A nanobody against a Flavobacterium DUF1508 protein

A phenylalanine in a long C-terminal loop is the landmark of this site on the target, a DUF1508 domain-containing protein from Flavobacterium. The starting nanobody gathers framework, CDR2 and CDR3 side chains around its ring. Every structure and outcome here is a computational prediction, and none comes from an assay.

The target sequence is: MGTFVISKRFDDRYKFVFTSRKGKTIFTSPSMELKMECEDSIEAIKANIEKYTYVKSRAANGKYFFKMMLEEIVIATSRKYTTPLLLEKGIDEIIRTAVKSDVLDFTMNEFVFPD

The starting nanobody, numbered sequentially along its chain, is: EVQLVESGGGVVQPGGSLRLSCAASGFTLSDDIMYWYRQAAGIERELIASIIYVGFTIYVKSVKGRFTISRDNSENTMYLQMNSLRAEDTGLYYCAKMKSGGGIISPNNPRAFDYWGQGTLVTVSS

Predicted complex (target, then binder):
Amino acid sequence: MGTFVISKRFDDRYKFVFTSRKGKTIFTSPSMELKMECEDSIEAIKANIEKYTYVKSRAANGKYFFKMMLEEIVIATSRKYTTPLLLEKGIDEIIRTAVKSDVLDFTMNEFVFPD
Amino acid sequence: EVQLVESGGGVVQPGGSLRLSCAASGFTLSDDIMYWYRQAAGIERELIASIIYVGFTIYVKSVKGRFTISRDNSENTMYLQMNSLRAEDTGLYYCAKMKSGGGIISPNNPRAFDYWGQGTLVTVSS
Repeated sequence: MGTFVISKRFDDRYKFVFTSRKGKTIFTSPSMELKMECEDSIEAIKANIEKYTYVKSRAANGKYFFKMMLEEIVIATSRKYTTPLLLEKGIDEIIRTAVKSDVLDFTMNEFVFPD
Repeated sequence: EVQLVESGGGVVQPGGSLRLSCAASGFTLSDDIMYWYRQAAGIERELIASIIYVGFTIYVKSVKGRFTISRDNSENTMYLQMNSLRAEDTGLYYCAKMKSGGGIISPNNPRAFDYWGQGTLVTVSS
């Protein structure tokens, strides 16, 4: 079971992350001007999980990451993975767990999150 | 039946330490999202820390670096280690478990919670 967490950035914009059961970030949204944009994006992910594609890339340091896409729009960017197998497990965890995952709103106070 | 029991509160001087316990029964702590709240007199309960499943920990800025949330799965017990205590940390400390499912959950809304403990009192006085 994963978890969506909405947070407020220091620049007064909003973002969300999707975390694994082990507490590691799987992907991070772009920053958004409104909290409602985060809420709507999460609801869309849950409602349309099968419509997203995962564009896999290699970072300059040789690690692997993916972008979660709806058509040509980047919905979120993954953490960096050391191997393609670990990246694939991250994608599998999204597909298996995101629809039933809780959504937590941590925007009302200044909270400190792990990376 | 789900139950939460806090313990470990007491009177301590500024700069001192306390370790609070939240013993859970009726569910497995590591399968849930657990919260610590505190309530000073005349103020609404405030979220101070959360642990999501096995290790995603979140702290309010005012306690980060002083408080550490943890759990012992073999004892089905969550802990809050409180160091460098200050007078403003005085209050009744609760552990809580949120409702599962059904939309976006705001931890700042106490009506979103299924279960609370009875609280344990922490007094920081000179």

That phenylalanine is F106, met by the binder's L47, S50, I58 and P107. On one side, the backbone of binder I105 hydrogen bonds to target V103 and D105. On the other, binder Y59 and K61 pair with the backbone of target V112 and E110. Elsewhere, D31 in CDR1 forms a salt bridge with target R21.

The first mutant, N108S in CDR3, comes out ahead in the prediction and becomes the best design so far. Serine rests against target M108, just as asparagine does. A shorter polar side chain may sit more easily beside this loop, but the contacts show no clear cause.

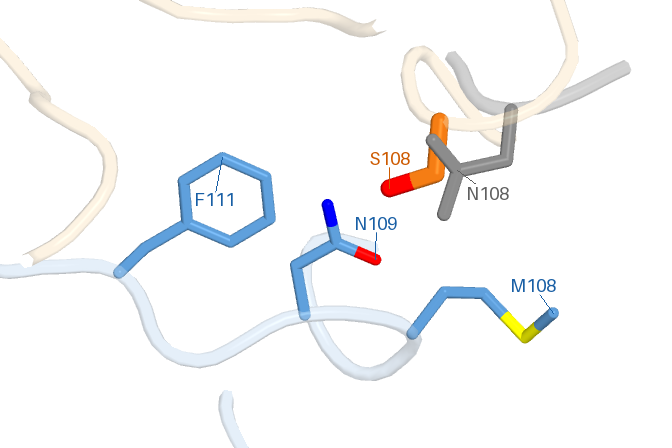
Binder N108S is shown near target M108, N109 and F111, with the old side chain gray, the new one orange and target residues blue. Each close-up shows one of several predicted models, with close polar atoms joined by dashes; some don't hold up in repeat predictions, and the text doesn't count them.

S108R, at the same position, is expected to hurt badly. The serine lies against target M108, whereas with arginine the nanobody cannot be placed reliably on the target. The long, positive side chain may be hard to accommodate there. Serine stays.

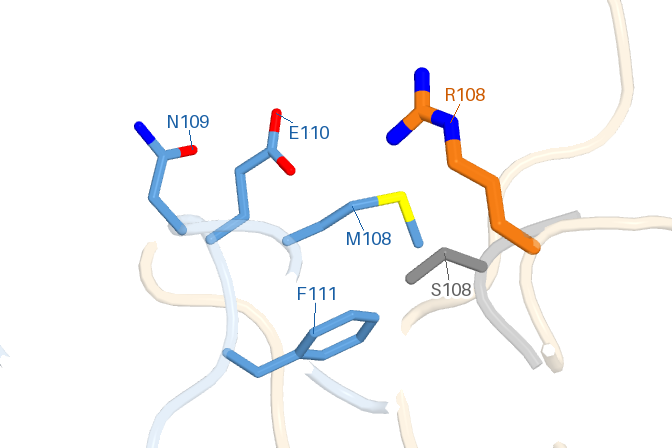
Binder S108R is shown with target M108, N109, E110 and F111.

V54I+T57P, both in CDR2, leaves predicted binding about where it was. Isoleucine leans on target K22 as valine does, and proline settles against target P114, which threonine only grazes. Binder Y53 also gains a hydrogen bond to target T3. These additions bring no net benefit, and neither mutation is kept.

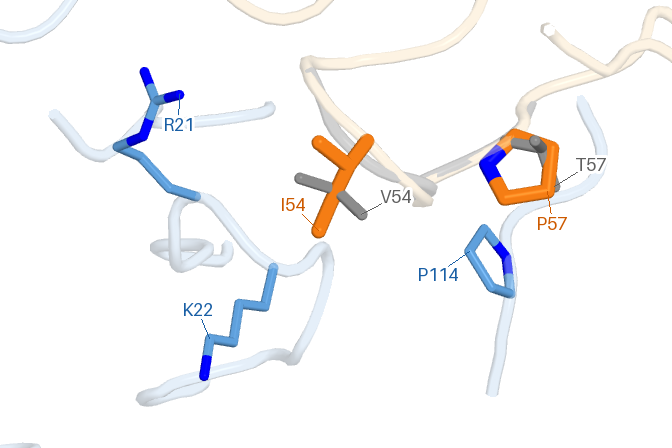
Binder V54I+T57P is shown beside target R21, K22 and P114.

V54L+S100R is expected to be a stronger binder, and both mutations go forward. In CDR2, leucine keeps the contact with target K22 and extends to R21, adding a hydrogen bond between their backbones. In CDR3, arginine replaces a serine with no lasting partner and forms a salt bridge with target D102, against which binder I33 now also rests. Both the wider packing and the charge pairing are plausible gains, but their shares cannot be separated.

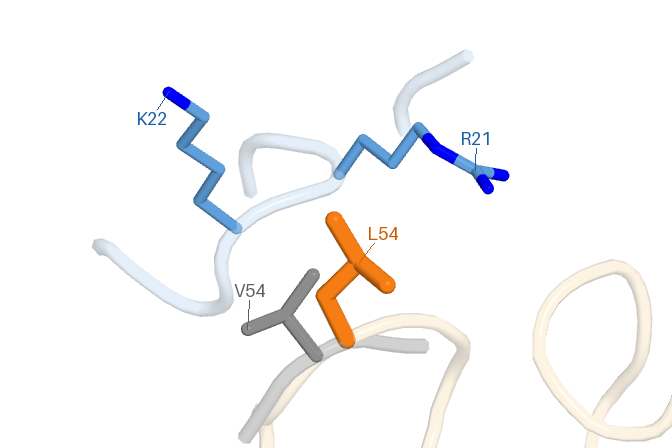
Binder V54L is shown next to target R21 and K22.

With Y53H in CDR2, the prediction is essentially unchanged. Tyrosine lies against target M1 and R21, while histidine touches R21 and G23 and hydrogen bonds to T19. Binder F56 picks up target V5, but binder S30 and L54 lose their hydrogen bonds to target R21. It looks like an even trade, and tyrosine is retained.

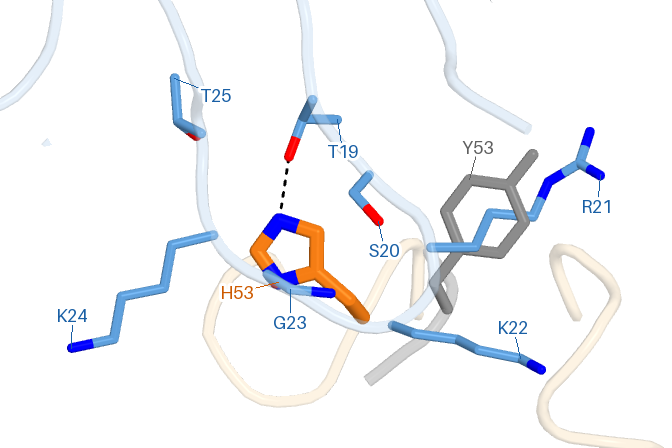
Binder Y53H is shown with target T19 through T25, the old binder superimposed on the new pose.

S30R+I58A falls far behind in the prediction and is dropped. In the best design so far, S30 in CDR1 makes a backbone hydrogen bond to target R21, and I58 in CDR2 nestles among target F106, F111 and F113. The mutant yields no dependable complex to inspect. Alanine would plausibly leave a hollow among those rings, although the arginine could also contribute.

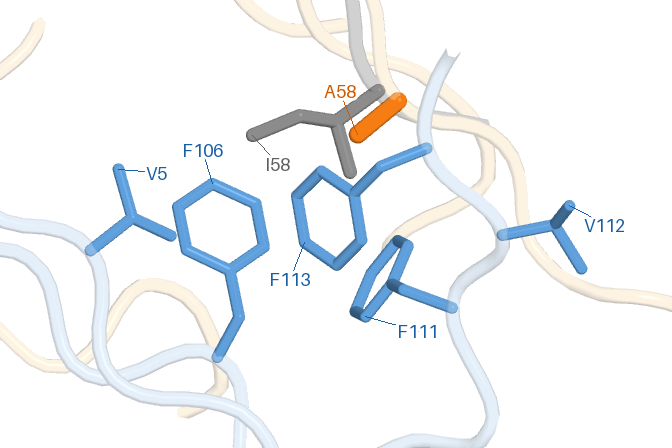
Binder I58A is shown among target V5, F106, F111, V112 and F113.

Predicted binding is much weaker with I52D. This CDR2 isoleucine covers target T3 and L104, and with aspartate the model finds no convincing way to dock. The likely cost is stripping water from a carboxylate beside a leucine and a threonine, neither of which can balance its charge. Isoleucine remains.

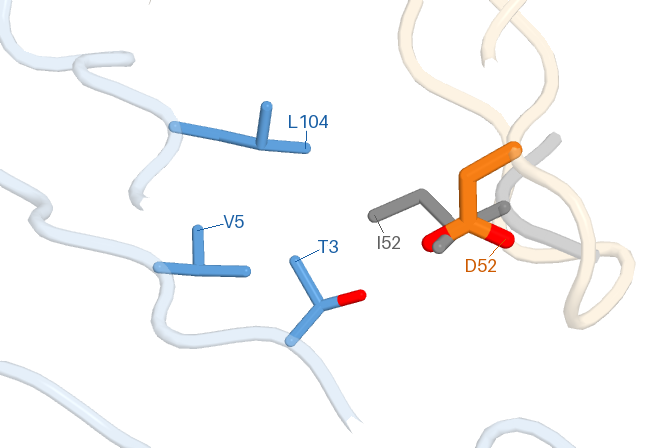
Binder I52D is shown facing target T3, V5 and L104.

I58L is expected to be a far weaker binder and is set aside. Isoleucine fits against target F106, F111 and F113, but with leucine the binding geometry becomes uncertain. The two side chains have the same size and similar hydrophobicity, differing in where they branch. This suggests that the aromatic cluster selects for shape as well as nonpolar bulk.

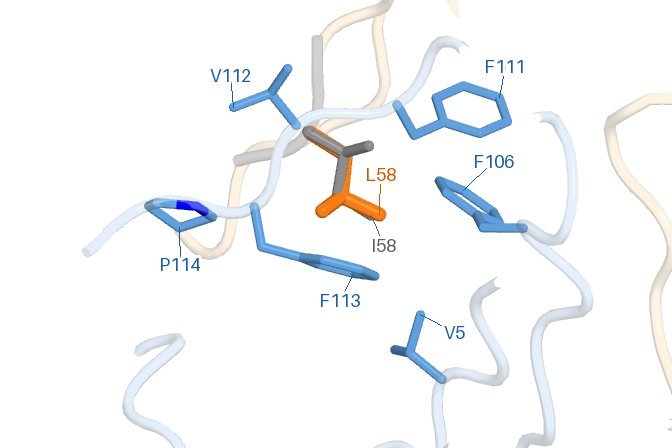
Binder I58L is shown with target F106, F111, F113 and their neighbours.

S106N in CDR3 is expected to help, and it joins the best design so far. Serine only brushes target D105, and asparagine brushes both D105 and M108. The amide reaches a little farther while staying polar, but contacts this light do not explain the gain.

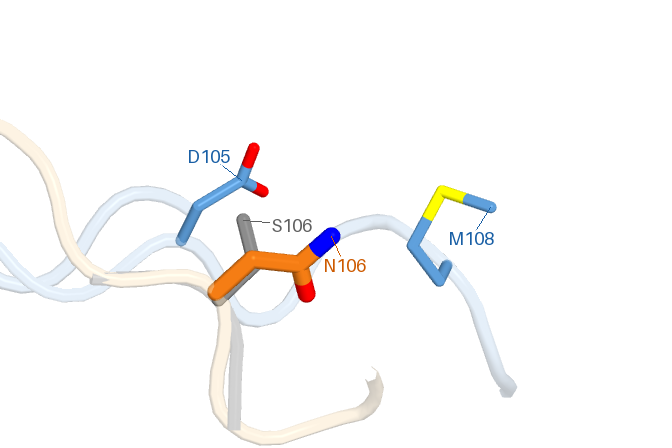
Binder S106N is shown near target D105 and M108.

P107G+S108E, also in CDR3, comes out behind in the prediction. Glutamate keeps serine's contact with target M108, adds F106 and F111, and hydrogen bonds along target T107 to N109. However, it also brings its negative charge close to target D105. Glycine, meanwhile, gives up proline's packing against target D105 and F106 and probably loosens the loop. Repulsion, lost packing or flexibility could each outweigh the new bonds, and the pair is discarded.

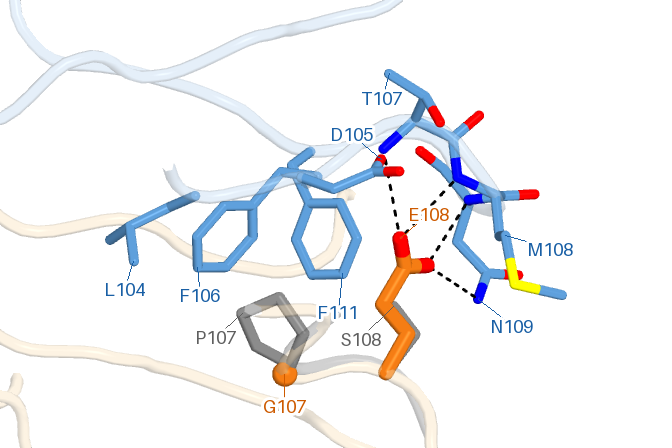
Binder P107G+S108E is shown along target L104 through N109 and F111.

I33P in CDR1 weakens predicted binding, so isoleucine stays. It sits against target D102 and L104, whereas proline scarcely reaches L104. Other contacts shift too, with binder L47 losing target F106 and binder I52 gaining it. Proline's short reach and constrained backbone may both disturb how this face of the nanobody seats.

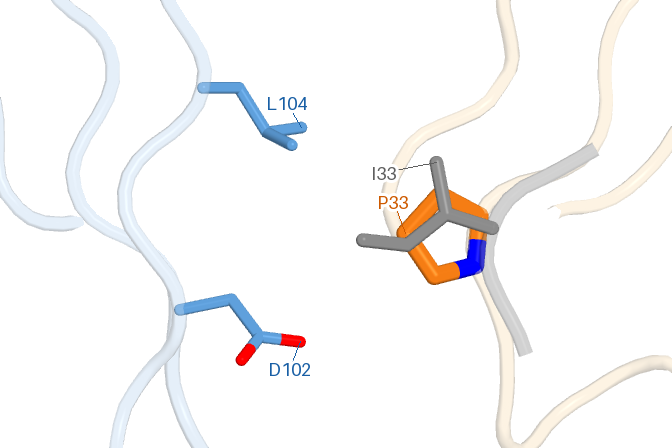
Binder I33P is shown beside target D102 and L104.

G102R+P107V moves ahead in the prediction, and both CDR3 mutations are kept. Valine preserves proline's contact with target F106, trades packing against D105 for L104, and makes a backbone hydrogen bond with D105. Proline has no amide hydrogen to donate, so valine may let the backbone pairing begun by binder I105 run farther. Binder I52 loses target L104, and neither glycine nor arginine at binder position 102 has a stable target partner. The contacts point toward valine, but it is not tested alone.

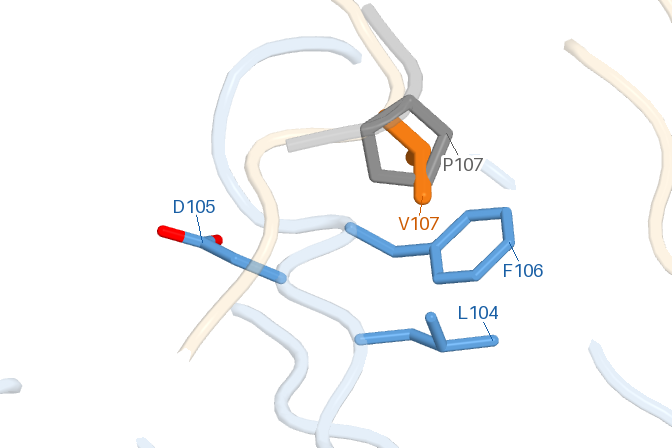
Binder P107V is shown against target L104, D105 and F106.

S30W+F56L is expected to be a weaker binder and is not adopted. Tryptophan in CDR1 keeps serine's backbone hydrogen bond to target R21. Leucine in CDR2 still touches target T19 and P114 but loses phenylalanine's contact with G23. Binder L47 also lets go of target F106, although other contacts form around target D102 and L104. A flat ring may span the patch better than leucine, but a cost from the bulky tryptophan cannot be excluded.

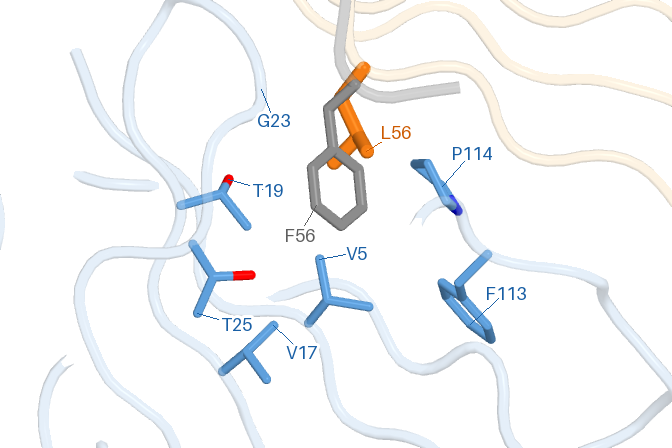
Binder F56L is shown in the patch that includes target V17, T19, G23 and P114.

With S50W+V107L, predicted binding is far weaker. Binder S50 in CDR2 and V107 in CDR3 both press on target F106, and the valine also engages target L104 and D105. With both enlarged, no trustworthy complex emerges. Crowding around the phenylalanine is a reasonable guess, though either mutation might be responsible, and neither is carried forward.

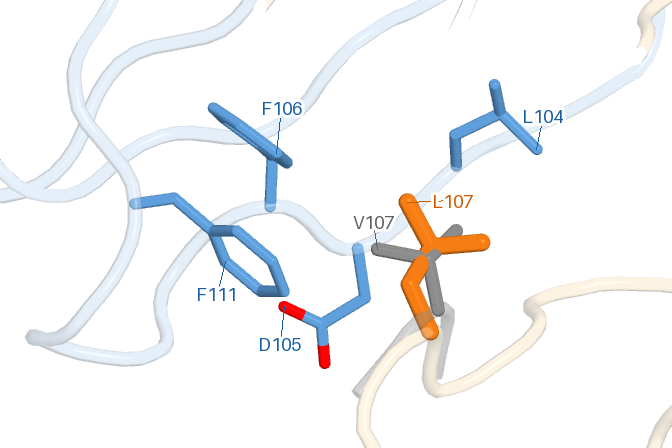
Binder V107L is shown with target L104, D105, F106 and F111.

Y53G+N109D strengthens predicted binding and becomes the best design so far. Glycine gives up tyrosine's packing against target M1 and R21 and only skims the R21 to G23 loop. Its neighbours adjust: binder L54 leaves target R21 and moves its backbone hydrogen bond to K22, binder I33 gains target T3, and binder F56 gains target V17. Glycine may free CDR2 to settle differently. Binder position 109 has no persistent target contact before or after, yet an indirect effect of the aspartate remains possible.

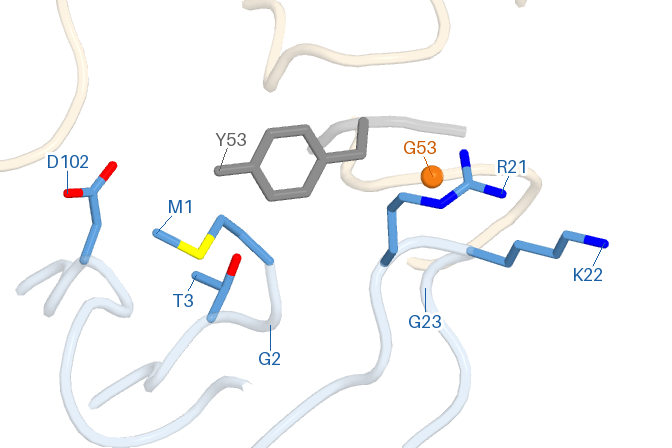
Binder Y53G is shown with target M1 through T3, R21 through G23, and D102.

L54I+G101R comes out level in the prediction. Isoleucine in CDR2 keeps the backbone hydrogen bond to target K22 and adds packing there. Arginine in CDR3 loses glycine's backbone hydrogen bond to target D102 and hardly touches that residue, despite the opposite charge. A small gain and a small loss may cancel, and the pair is left out.

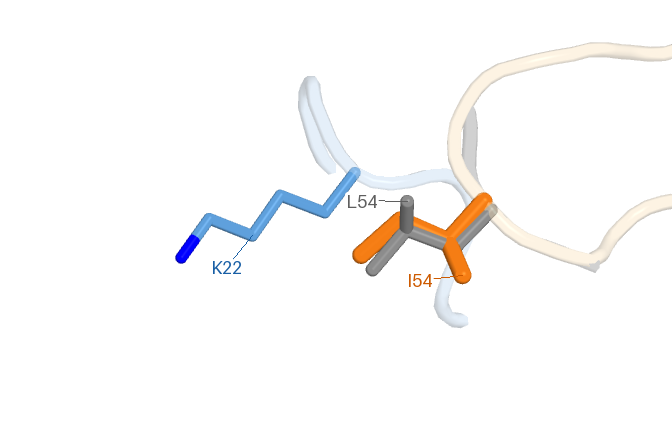
Binder L54I is shown next to target K22.

Y35W+I105K is expected to make little difference and is not kept. Tryptophan in CDR1 lies against target L104 and F106, which tyrosine only grazes, but binder L47 and S50 lose their hold on F106. Lysine in CDR3 gives up isoleucine's packing against target L104 while preserving the backbone hydrogen bonds to V103 and D105. The packing seems to be redistributed around an intact backbone pairing.

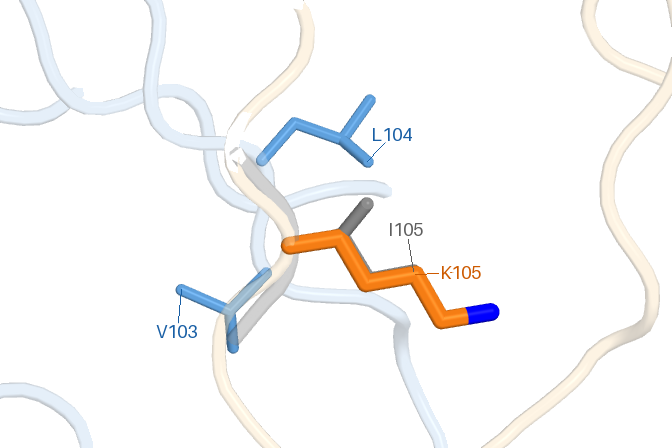
Binder I105K is shown beside target V103 and L104.

The best design overall carries Y53G+V54L+S100R+G102R+S106N+P107V+N108S+N109D. It is expected to be a far stronger binder than the starting nanobody, and its interface is modelled with confidence.

Its sequence is: EVQLVESGGGVVQPGGSLRLSCAASGFTLSDDIMYWYRQAAGIERELIASIIGLGFTIYVKSVKGRFTISRDNSENTMYLQMNSLRAEDTGLYYCAKMKRGRGIINVSDPRAFDYWGQGTLVTVSS

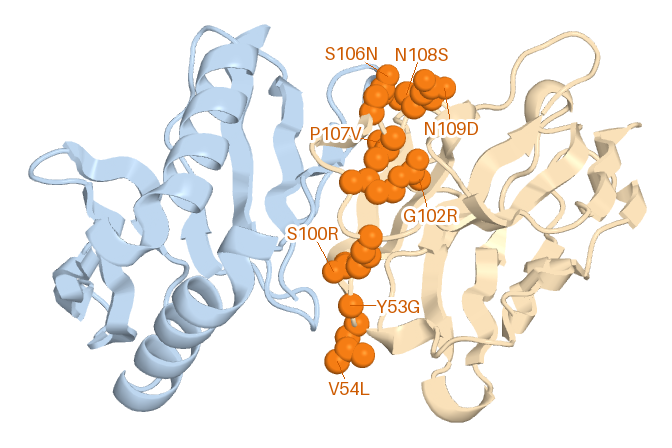
The whole final complex is shown with the target pale blue, the binder pale orange and the side chains that differ from the start as orange spheres.

Against this target, the predictions favor a closely fitted, mostly nonpolar surface over L104, F106, F111 and F113. On the binder, that means isoleucine at 58, supported by L47 and V60, with compact S50 and V107 beside target F106. Isoleucines at binder positions 33 and 52 cover the area around target T3 and L104, and the aromatic binder F56 spans target V17, T19, G23 and P114.

They also favor backbone pairing, from binder I105 and V107 to target V103 and D105, and from binder L54, Y59 and K61 to target K22, V112 and E110. Complementary charges flank the core, with binder D31 facing target R21 and binder R100 facing target D102. Serine is the preferred residue among those tried at binder position 108, asparagine is preferred at 106, and positions 53 and 54 tolerate some variety.

The predictions argue against a negative charge at binder position 52, proline at 33, arginine at 108 and even a change of branching at 58. Less certainly, since the evidence comes from paired mutations, they discourage enlarging binder positions 50 and 107 together, removing the ring at 56, or placing an acid near target D105. Extra contacts alone do not reliably improve predicted binding, so additions are best made where they leave the core fit and backbone pairing intact.